# Minibinder variants against a Streptomyces universal stress protein

The target is a universal stress protein from Streptomyces, or possibly one domain of it.

Target sequence: MQNERKARRGRVVVGVDGEKGSTAVLQRAAEEARRRDATLVAVMVWSPFGGEYVERMFPCPELSASQEALARDTLDAQCERASLPNDVPVEQRVAKGVPGPVLTSLARGAEDLLVVGRKRRQVLRWLRHTVDKYCLQNAASRVLVVTAP

Starting binder: MLRALLARLIQEIIQGVIQHFRSRAEFAERREKNPDFDPDEVWEEFEEQVEEQGFGDFDDLSEEDAIKRLREFLKLVAKMLRRFRKMLKASRR

Predicted structure:
Amino acid sequence: MQNERKARRGRVVVGVDGEKGSTAVLQRAAEEARRRDATLVAVMVWSPFGGEYVERMFPCPELSASQEALARDTLDAQCERASLPNDVPVEQRVAKGVPGPVLTSLARGAEDLLVVGRKRRQVLRWLRHTVDKYCLQNAASRVLVVTAP
Amino acid sequence: MLRALLARLIQEIIQGVIQHFRSRAEFAERREKNPDFDPDEVWEEFEEQVEEQGFGDFDDLSEEDAIKRLREFLKLVAKMLRRFRKMLKASRR
């Protein structure tokens, strides 16, 4: 326990969704992690196609495994694409669930920073319950919102 | 009623899959750099199989057969995702 906290400044947790803005969000989070001498934790959250109702009522382990594996491979590819600095330790995580709750549950420390992306304009039916608004309202850590075009 | 629910769930899943792959910057960039990396080919095969197997037409099926059809559709989606994974991994260096 004590060894894991030596020389640490907390963690920078970044949500990665694989969209076009993910590289910018990852790069900004890596800059913050370097400045803080912190570990970057890159998290991709995936949800079962059709929602958890379909997964529960019509289970298909093959699909669930494929979705998780694709999320892991996509996260790894996005981290590679972002050309993250080699002097920042990076941990990659894939989590199942809803992005806001998952991300805020991972960035709970007072020394943590939660980094999320924001699109300036979304389709009108997406105006409610955005990930960045949820995180700003619910995170125990500080939240950095990166606007991506 | 069950059949209508299943048809709607299939359409929602199809829409989610479409959004997942058409919006991924990694697939778009790799296609531009490597002509042999063509995720649209996998998508086109998936659409063809959805049409051939009639996953959106439940009118003449018993409830048991409609549930079987949904399970077959979910397995087809899993197969498609595995193919995209193979393409993504093969294009990395």

Every structure and every verdict on binding here is computed rather than measured.

## Ala25Trp and Arg92Tyr

The binder's Ala25 rests against target Lys20, while its Arg92 touches target Ala77 and forms salt bridges with Asp76 and Glu80. Ala25Trp with Arg92Tyr is predicted to be a probable wash, so the starting design remains the incumbent. Trp25 finds no steady partner, and Tyr92 keeps only Ala77. The lost salt bridges may be exposed to water and worth little.

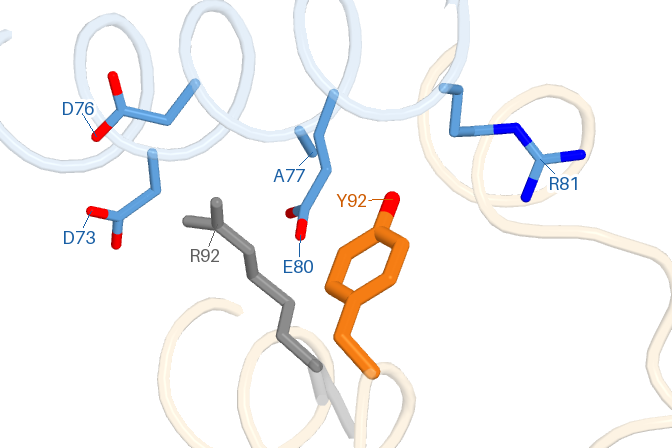
Arg92Tyr near target Asp76, Ala77 and Glu80, with the old side chain gray, the new one orange and target residues blue. Here and below, any dashes link polar atoms that lie close in one sampled model; the text follows the consensus of the predictions, so the two can differ.

## Leu70Phe

Leu70, on the binder's fourth helix, leans on target Phe58. For Leu70Phe, the model expects binding to rise sharply, and this variant becomes the incumbent. Phe70 reaches both Val54 and Phe58 of the target, and binder Leu5, Arg71 and Leu74 gain contacts with target Tyr53, Phe58 and Val54, respectively. The larger ring probably fills out this hydrophobic patch and seats its neighbors more closely.

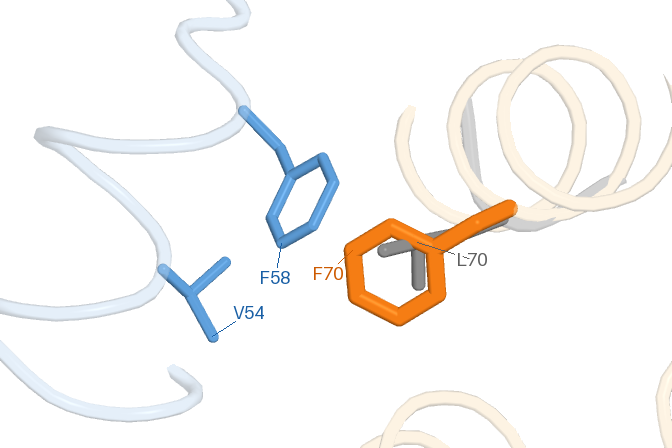
Leu70Phe with target Val54 and Phe58.

## Ala25Glu and Ala78Gln

Binder Ala25 now touches target Glu19 and Lys20, and Ala78 lies against target Glu62 and Leu63. Ala25Glu with Ala78Gln leaves predicted affinity as is, and neither is kept. Glu25 hydrogen-bonds to target Gly18, Gly21 and Thr23, and Gln78 to Ser66. These bonds may merely repay the cost of stripping water from polar groups.

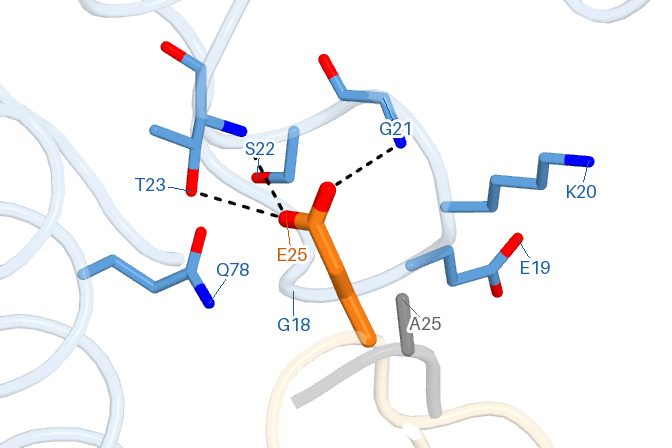
Ala25Glu beside the target stretch from Gly18 to Thr23.

## Gly16Gln and Ser23Lys

On the binder's first helix, Gly16 only grazes target Phe49, and Ser23 has no steady partner. With Gly16Gln and Ser23Lys, the modelled grip is tighter than before, giving a new incumbent. Gln16 lies against Phe49 and hydrogen-bonds to the target's Gly50 backbone, Lys23 meets target Glu19, and binder Arg24 picks up target Thr74. Replacing glycine may also steady the helix, though the credit cannot be divided between the substitutions.

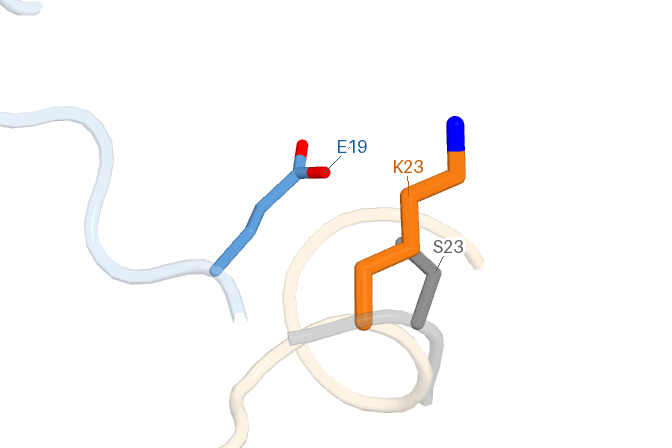
Ser23Lys with target Glu19.

## Leu5Arg, Arg24Gln, Glu26Arg and Leu74Gln

Binder Leu5 touches target Tyr53, Arg24 hydrogen-bonds to target Thr74, Glu26 brushes target Thr74, Ala77 and Gln78, and Leu74 sits against target Val54, Cys60 and Leu63. With all four replaced, the binder is predicted to bind about as well as before, and the incumbent stays.

Arg5 and Gln24 keep the old partners, Arg26 pairs with target Glu19, and Gln74 trades Val54 for a hydrogen bond to the target's Phe58 backbone. Binder Glu29 loses its salt bridge to target Arg81, so gains and losses may cancel.

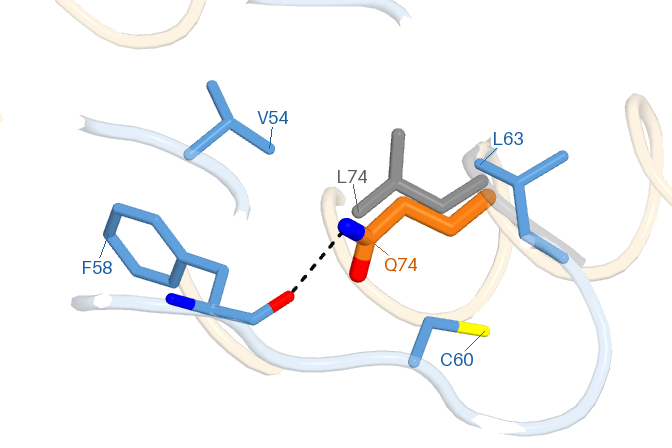
Leu74Gln among target Val54, Phe58, Cys60 and Leu63.

## Gln16Asn, Phe21Tyr, Arg30Phe and Leu74Ala

Binder Gln16 engages target Phe49 and Gly50, Phe21 touches target Leu70, Arg30 has no steady partner, and Leu74 covers target Val54, Cys60 and Leu63. Together these substitutions are a probable impairment in the prediction, a large one, and are dropped.

The shorter Asn16 misses the Gly50 hydrogen bond, and Ala74 no longer reaches Val54. Tyr21 keeps its partner and Phe30 finds none, while binder Ile13, His20 and Lys23 each lose a contact. Shortening two interface side chains plausibly loosens the fit, but neither is tested alone.

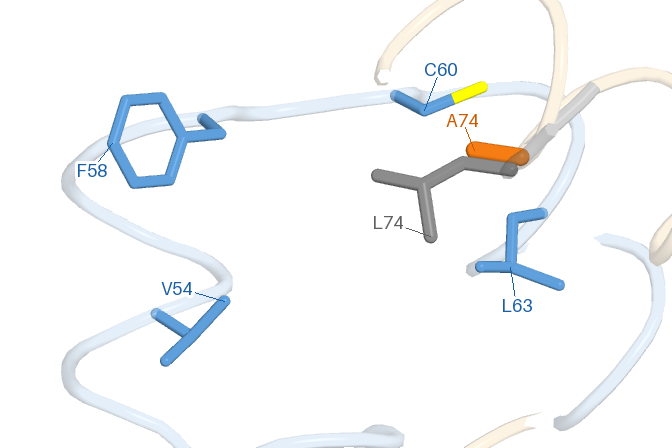
Leu74Ala among target Val54, Phe58, Cys60 and Leu63.

## Arg24Gln, Phe55Ala, Ile67Thr and Leu74Gln

Binder Arg24 bonds to target Thr74, Phe55 makes no steady contact, Ile67 touches target Phe58, and Leu74 meets target Val54, Cys60 and Leu63. For this set, the model expects binding to rise, and all four pass into the incumbent.

Gln24 lies against target Gly18 and hydrogen-bonds to the Asp17 backbone. Gln74 bonds to the Phe58 backbone while keeping Cys60 and Leu63, Thr67 retains Phe58, and Ala55 remains without a partner. Binder Glu26 and Arg82 gain salt bridges to target Arg81 and Glu62. Both glutamines suit exposed loop backbone, but they also appeared in an earlier neutral variant, so any benefit seems to depend on the accompanying substitutions.

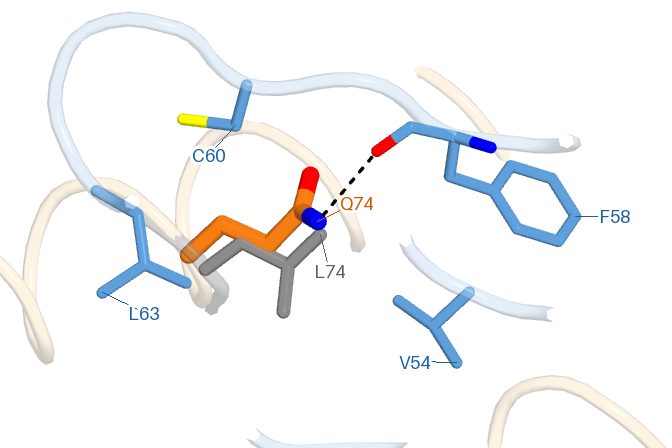
Leu74Gln with target Val54, Phe58, Cys60 and Leu63.

## Glu44Arg

Glu44, on the binder's third helix, has no steady target contact. Glu44Arg leaves computed affinity unchanged and is not kept. Arg44 has no partner either, so the charge reversal is probably too remote to matter.

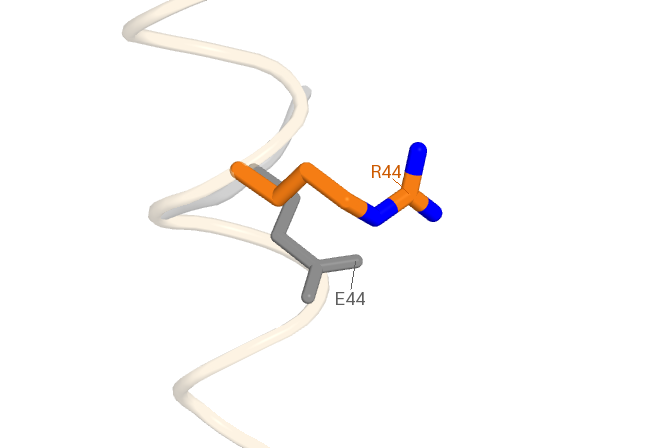
Glu44Arg, with no target residue close enough to draw.

## Leu6Trp

Binder Leu6 rests on target Phe58. The Leu6Trp variant's predicted grip is looser than before, and leucine stays. Trp6 still touches Phe58 but gains no partner. The contacts do not explain the decline, though the bulky indole may fit poorly at a patch that is already well covered.

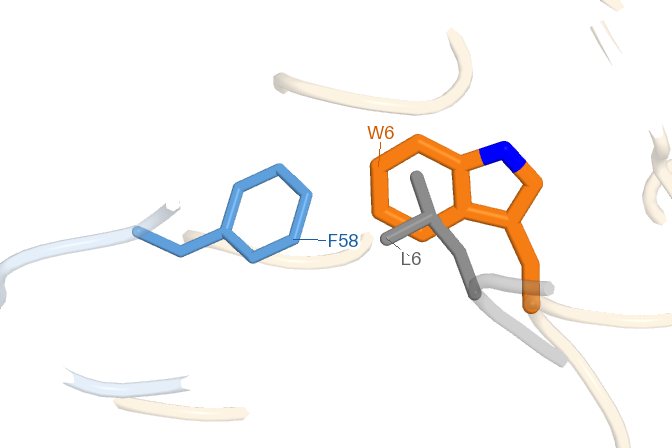
Leu6Trp with target Phe58.

## Val17Thr, Glu26Arg, Val77Ile and Arg82Asp

Binder Val17 touches target Phe49, and Val77 touches target Leu63. Binder Glu26 engages target Ala77, Gln78 and Arg81, and Arg82 pairs with target Glu62. With these substitutions the binder ends up binding worse in the model, and the incumbent stands.

Thr17 scarcely reaches Phe49, although Ile77 gains it. Arg26 has no steady partner, and Asp82 exchanges the salt bridge for a hydrogen bond to target Ser66. Either charge reversal could be costly, as could the weaker packing at position 17.

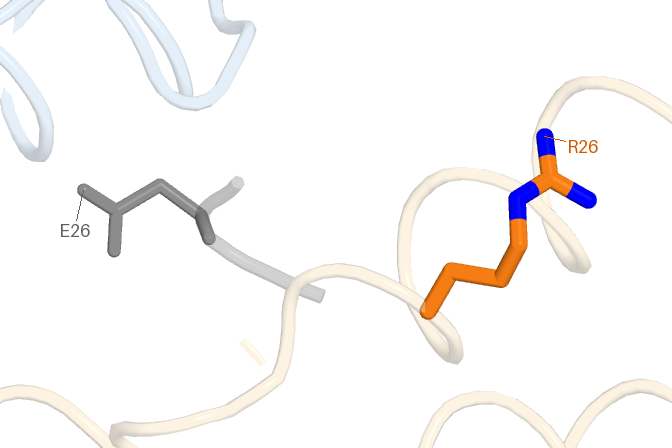
Glu26Arg, with the old binder laid onto the new pose and no target residue close enough to draw.

## Met1Ser and Glu26Arg

Binder Met1 has no steady contact, whereas Glu26 touches target Ala77, hydrogen-bonds to Gln78 and pairs with Arg81. Met1Ser with Glu26Arg is, by prediction, a probable impairment and is set aside. Neither new residue holds the target, and binder Gln24 loses its bond to target Asp17. Suspicion falls on position 26, since only it had contacts to give up.

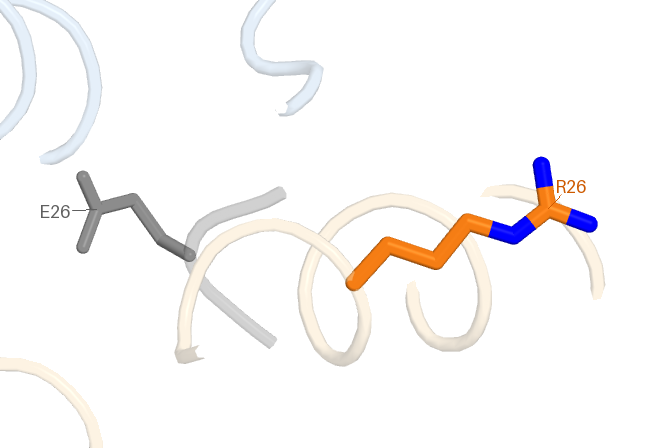
Glu26Arg, with the old binder overlaid on the new pose and no target residue within drawing range.

## Asp36Glu

Asp36 lies in a binder loop with no steady target partner. For Asp36Glu, the model expects binding to hold, and the incumbent is retained. Glu36 preserves the charge and likewise finds no partner, which probably explains the indifference.

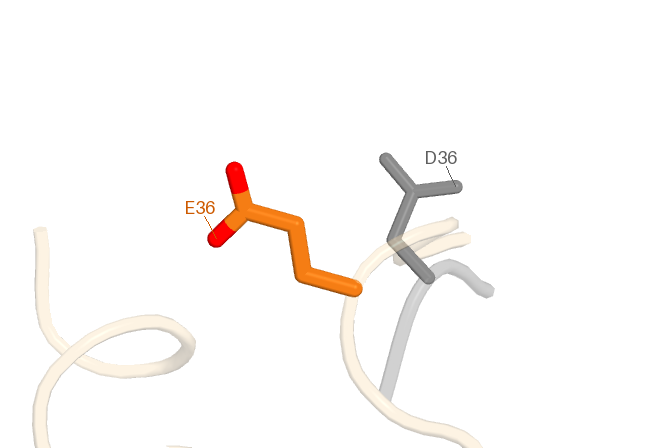
Asp36Glu, with no target residue near enough to show.

## Leu6Ile, Gln24Ser, Val77Ala and Leu81Met

Binder Leu6 touches target Phe58, Gln24 holds target Asp17 and Gly18, Val77 meets target Leu63, and Leu81 spans target Phe49, Ser66 and Gln67. Replacing all four weakens predicted affinity, so none is kept.

Ile6, Ala77 and Met81 keep the same partners, but Ser24 loses the Asp17 hydrogen bond and only skims Gly18. Serine is probably too short, although subtler packing changes at the other three positions may contribute.

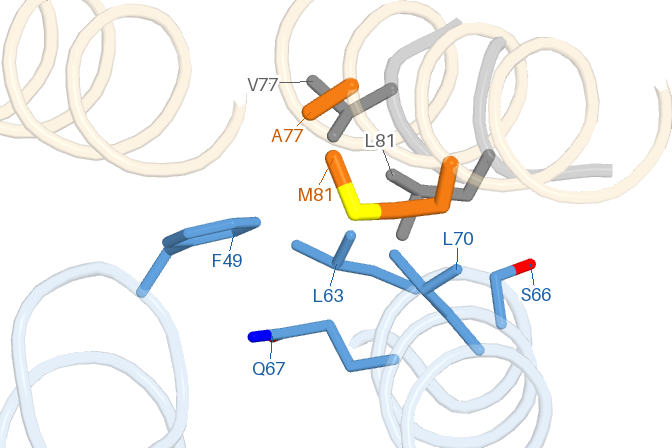
Leu81Met and Val77Ala with target Phe49, Leu63, Ser66, Gln67 and Leu70.

## Arg3Glu, Lys23Ser, Ala55Val and Arg85Tyr

Binder Arg3 and Ala55 lack steady contacts, Lys23 touches target Glu19, and Arg85 lies on target Ala69 and Leu70 while pairing with Asp73. This variant's modelled grip is no tighter or looser than before, leaving the incumbent in place.

Glu3 and Val55 find no partners, Ser23 still touches Glu19, and Tyr85 rests against target Leu70 and Asp73. Binder Arg92 takes over the salt bridge to Asp73, perhaps compensating. Binder Glu26 loses target Ala77 and Gln78 but keeps Arg81.

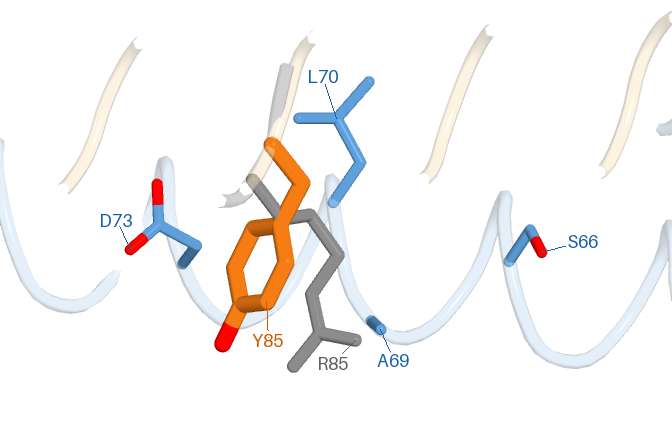
Arg85Tyr with target Ser66, Ala69, Leu70 and Asp73.

## Glu26Arg

Binder Glu26 contacts target Ala77 and Gln78 and forms a salt bridge with Arg81. As for Glu26Arg alone, the binder is predicted to end up binding worse, and glutamate stays.

Arg26 has no steady partner, binder Gln24 lets go of target Asp17 and Gly18, and binder Phe21 leaves target Leu70. A new salt bridge from binder Lys23 to target Glu19 evidently does not compensate. Losing the pairing with Arg81 probably unsettles this region, which would also explain why Glu26Arg was tolerated in a mixed variant before that pairing existed.

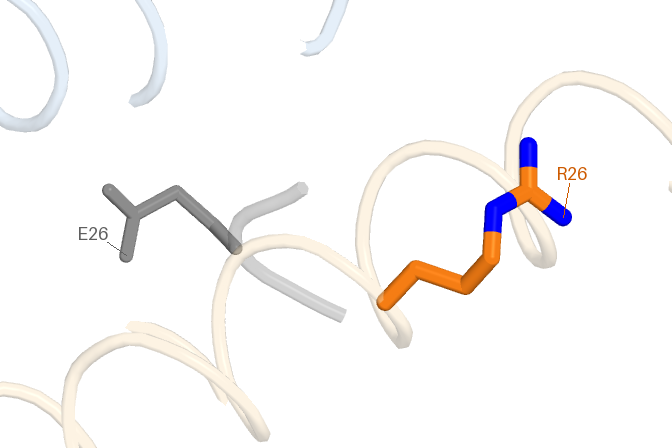
Glu26Arg alone, with the old binder laid onto the new pose and no target residue close enough to draw.

## What the predictions favor

The best design carries Gly16Gln, Ser23Lys, Arg24Gln, Phe55Ala, Ile67Thr, Leu70Phe and Leu74Gln. It is predicted to bind far better than the start, with a confidently modelled interface.

Final binder: MLRALLARLIQEIIQQVIQHFRKQAEFAERREKNPDFDPDEVWEEFEEQVEEQGAGDFDDLSEEDATKRFREFQKLVAKMLRRFRKMLKASRR

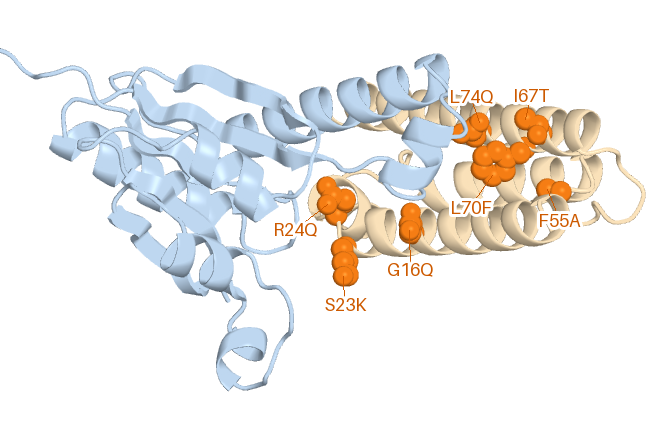
The final complex, with the target pale blue, the binder pale orange and side chains that differ from the start as orange spheres.

The predictions favor close hydrophobic cover of target Phe49, Val54, Phe58 and Leu63. The clearest gain comes from an aromatic ring at binder position 70, supported by leucine at 6 and aliphatic side chains at 9, 13, 17, 77 and 81. Along the target's loops, they favor polar side chains long enough to reach the backbone: binder Gln16 to Gly50, Gln24 to Asp17 and Gln74 to Phe58, though none is tested alone.

Among the charges, an acid at binder position 26 facing target Arg81 has the best support. Binder Arg82, Arg85 and Arg92 complement the target's acidic helix face, but the latter two appear replaceable. The predictions discourage arginine at 26 in this design and tryptophan at 6 and, less certainly, shortening the side chains at 16, 24 and 74. Substitutions away from the interface, as at 36 and 44, offer no predicted gain.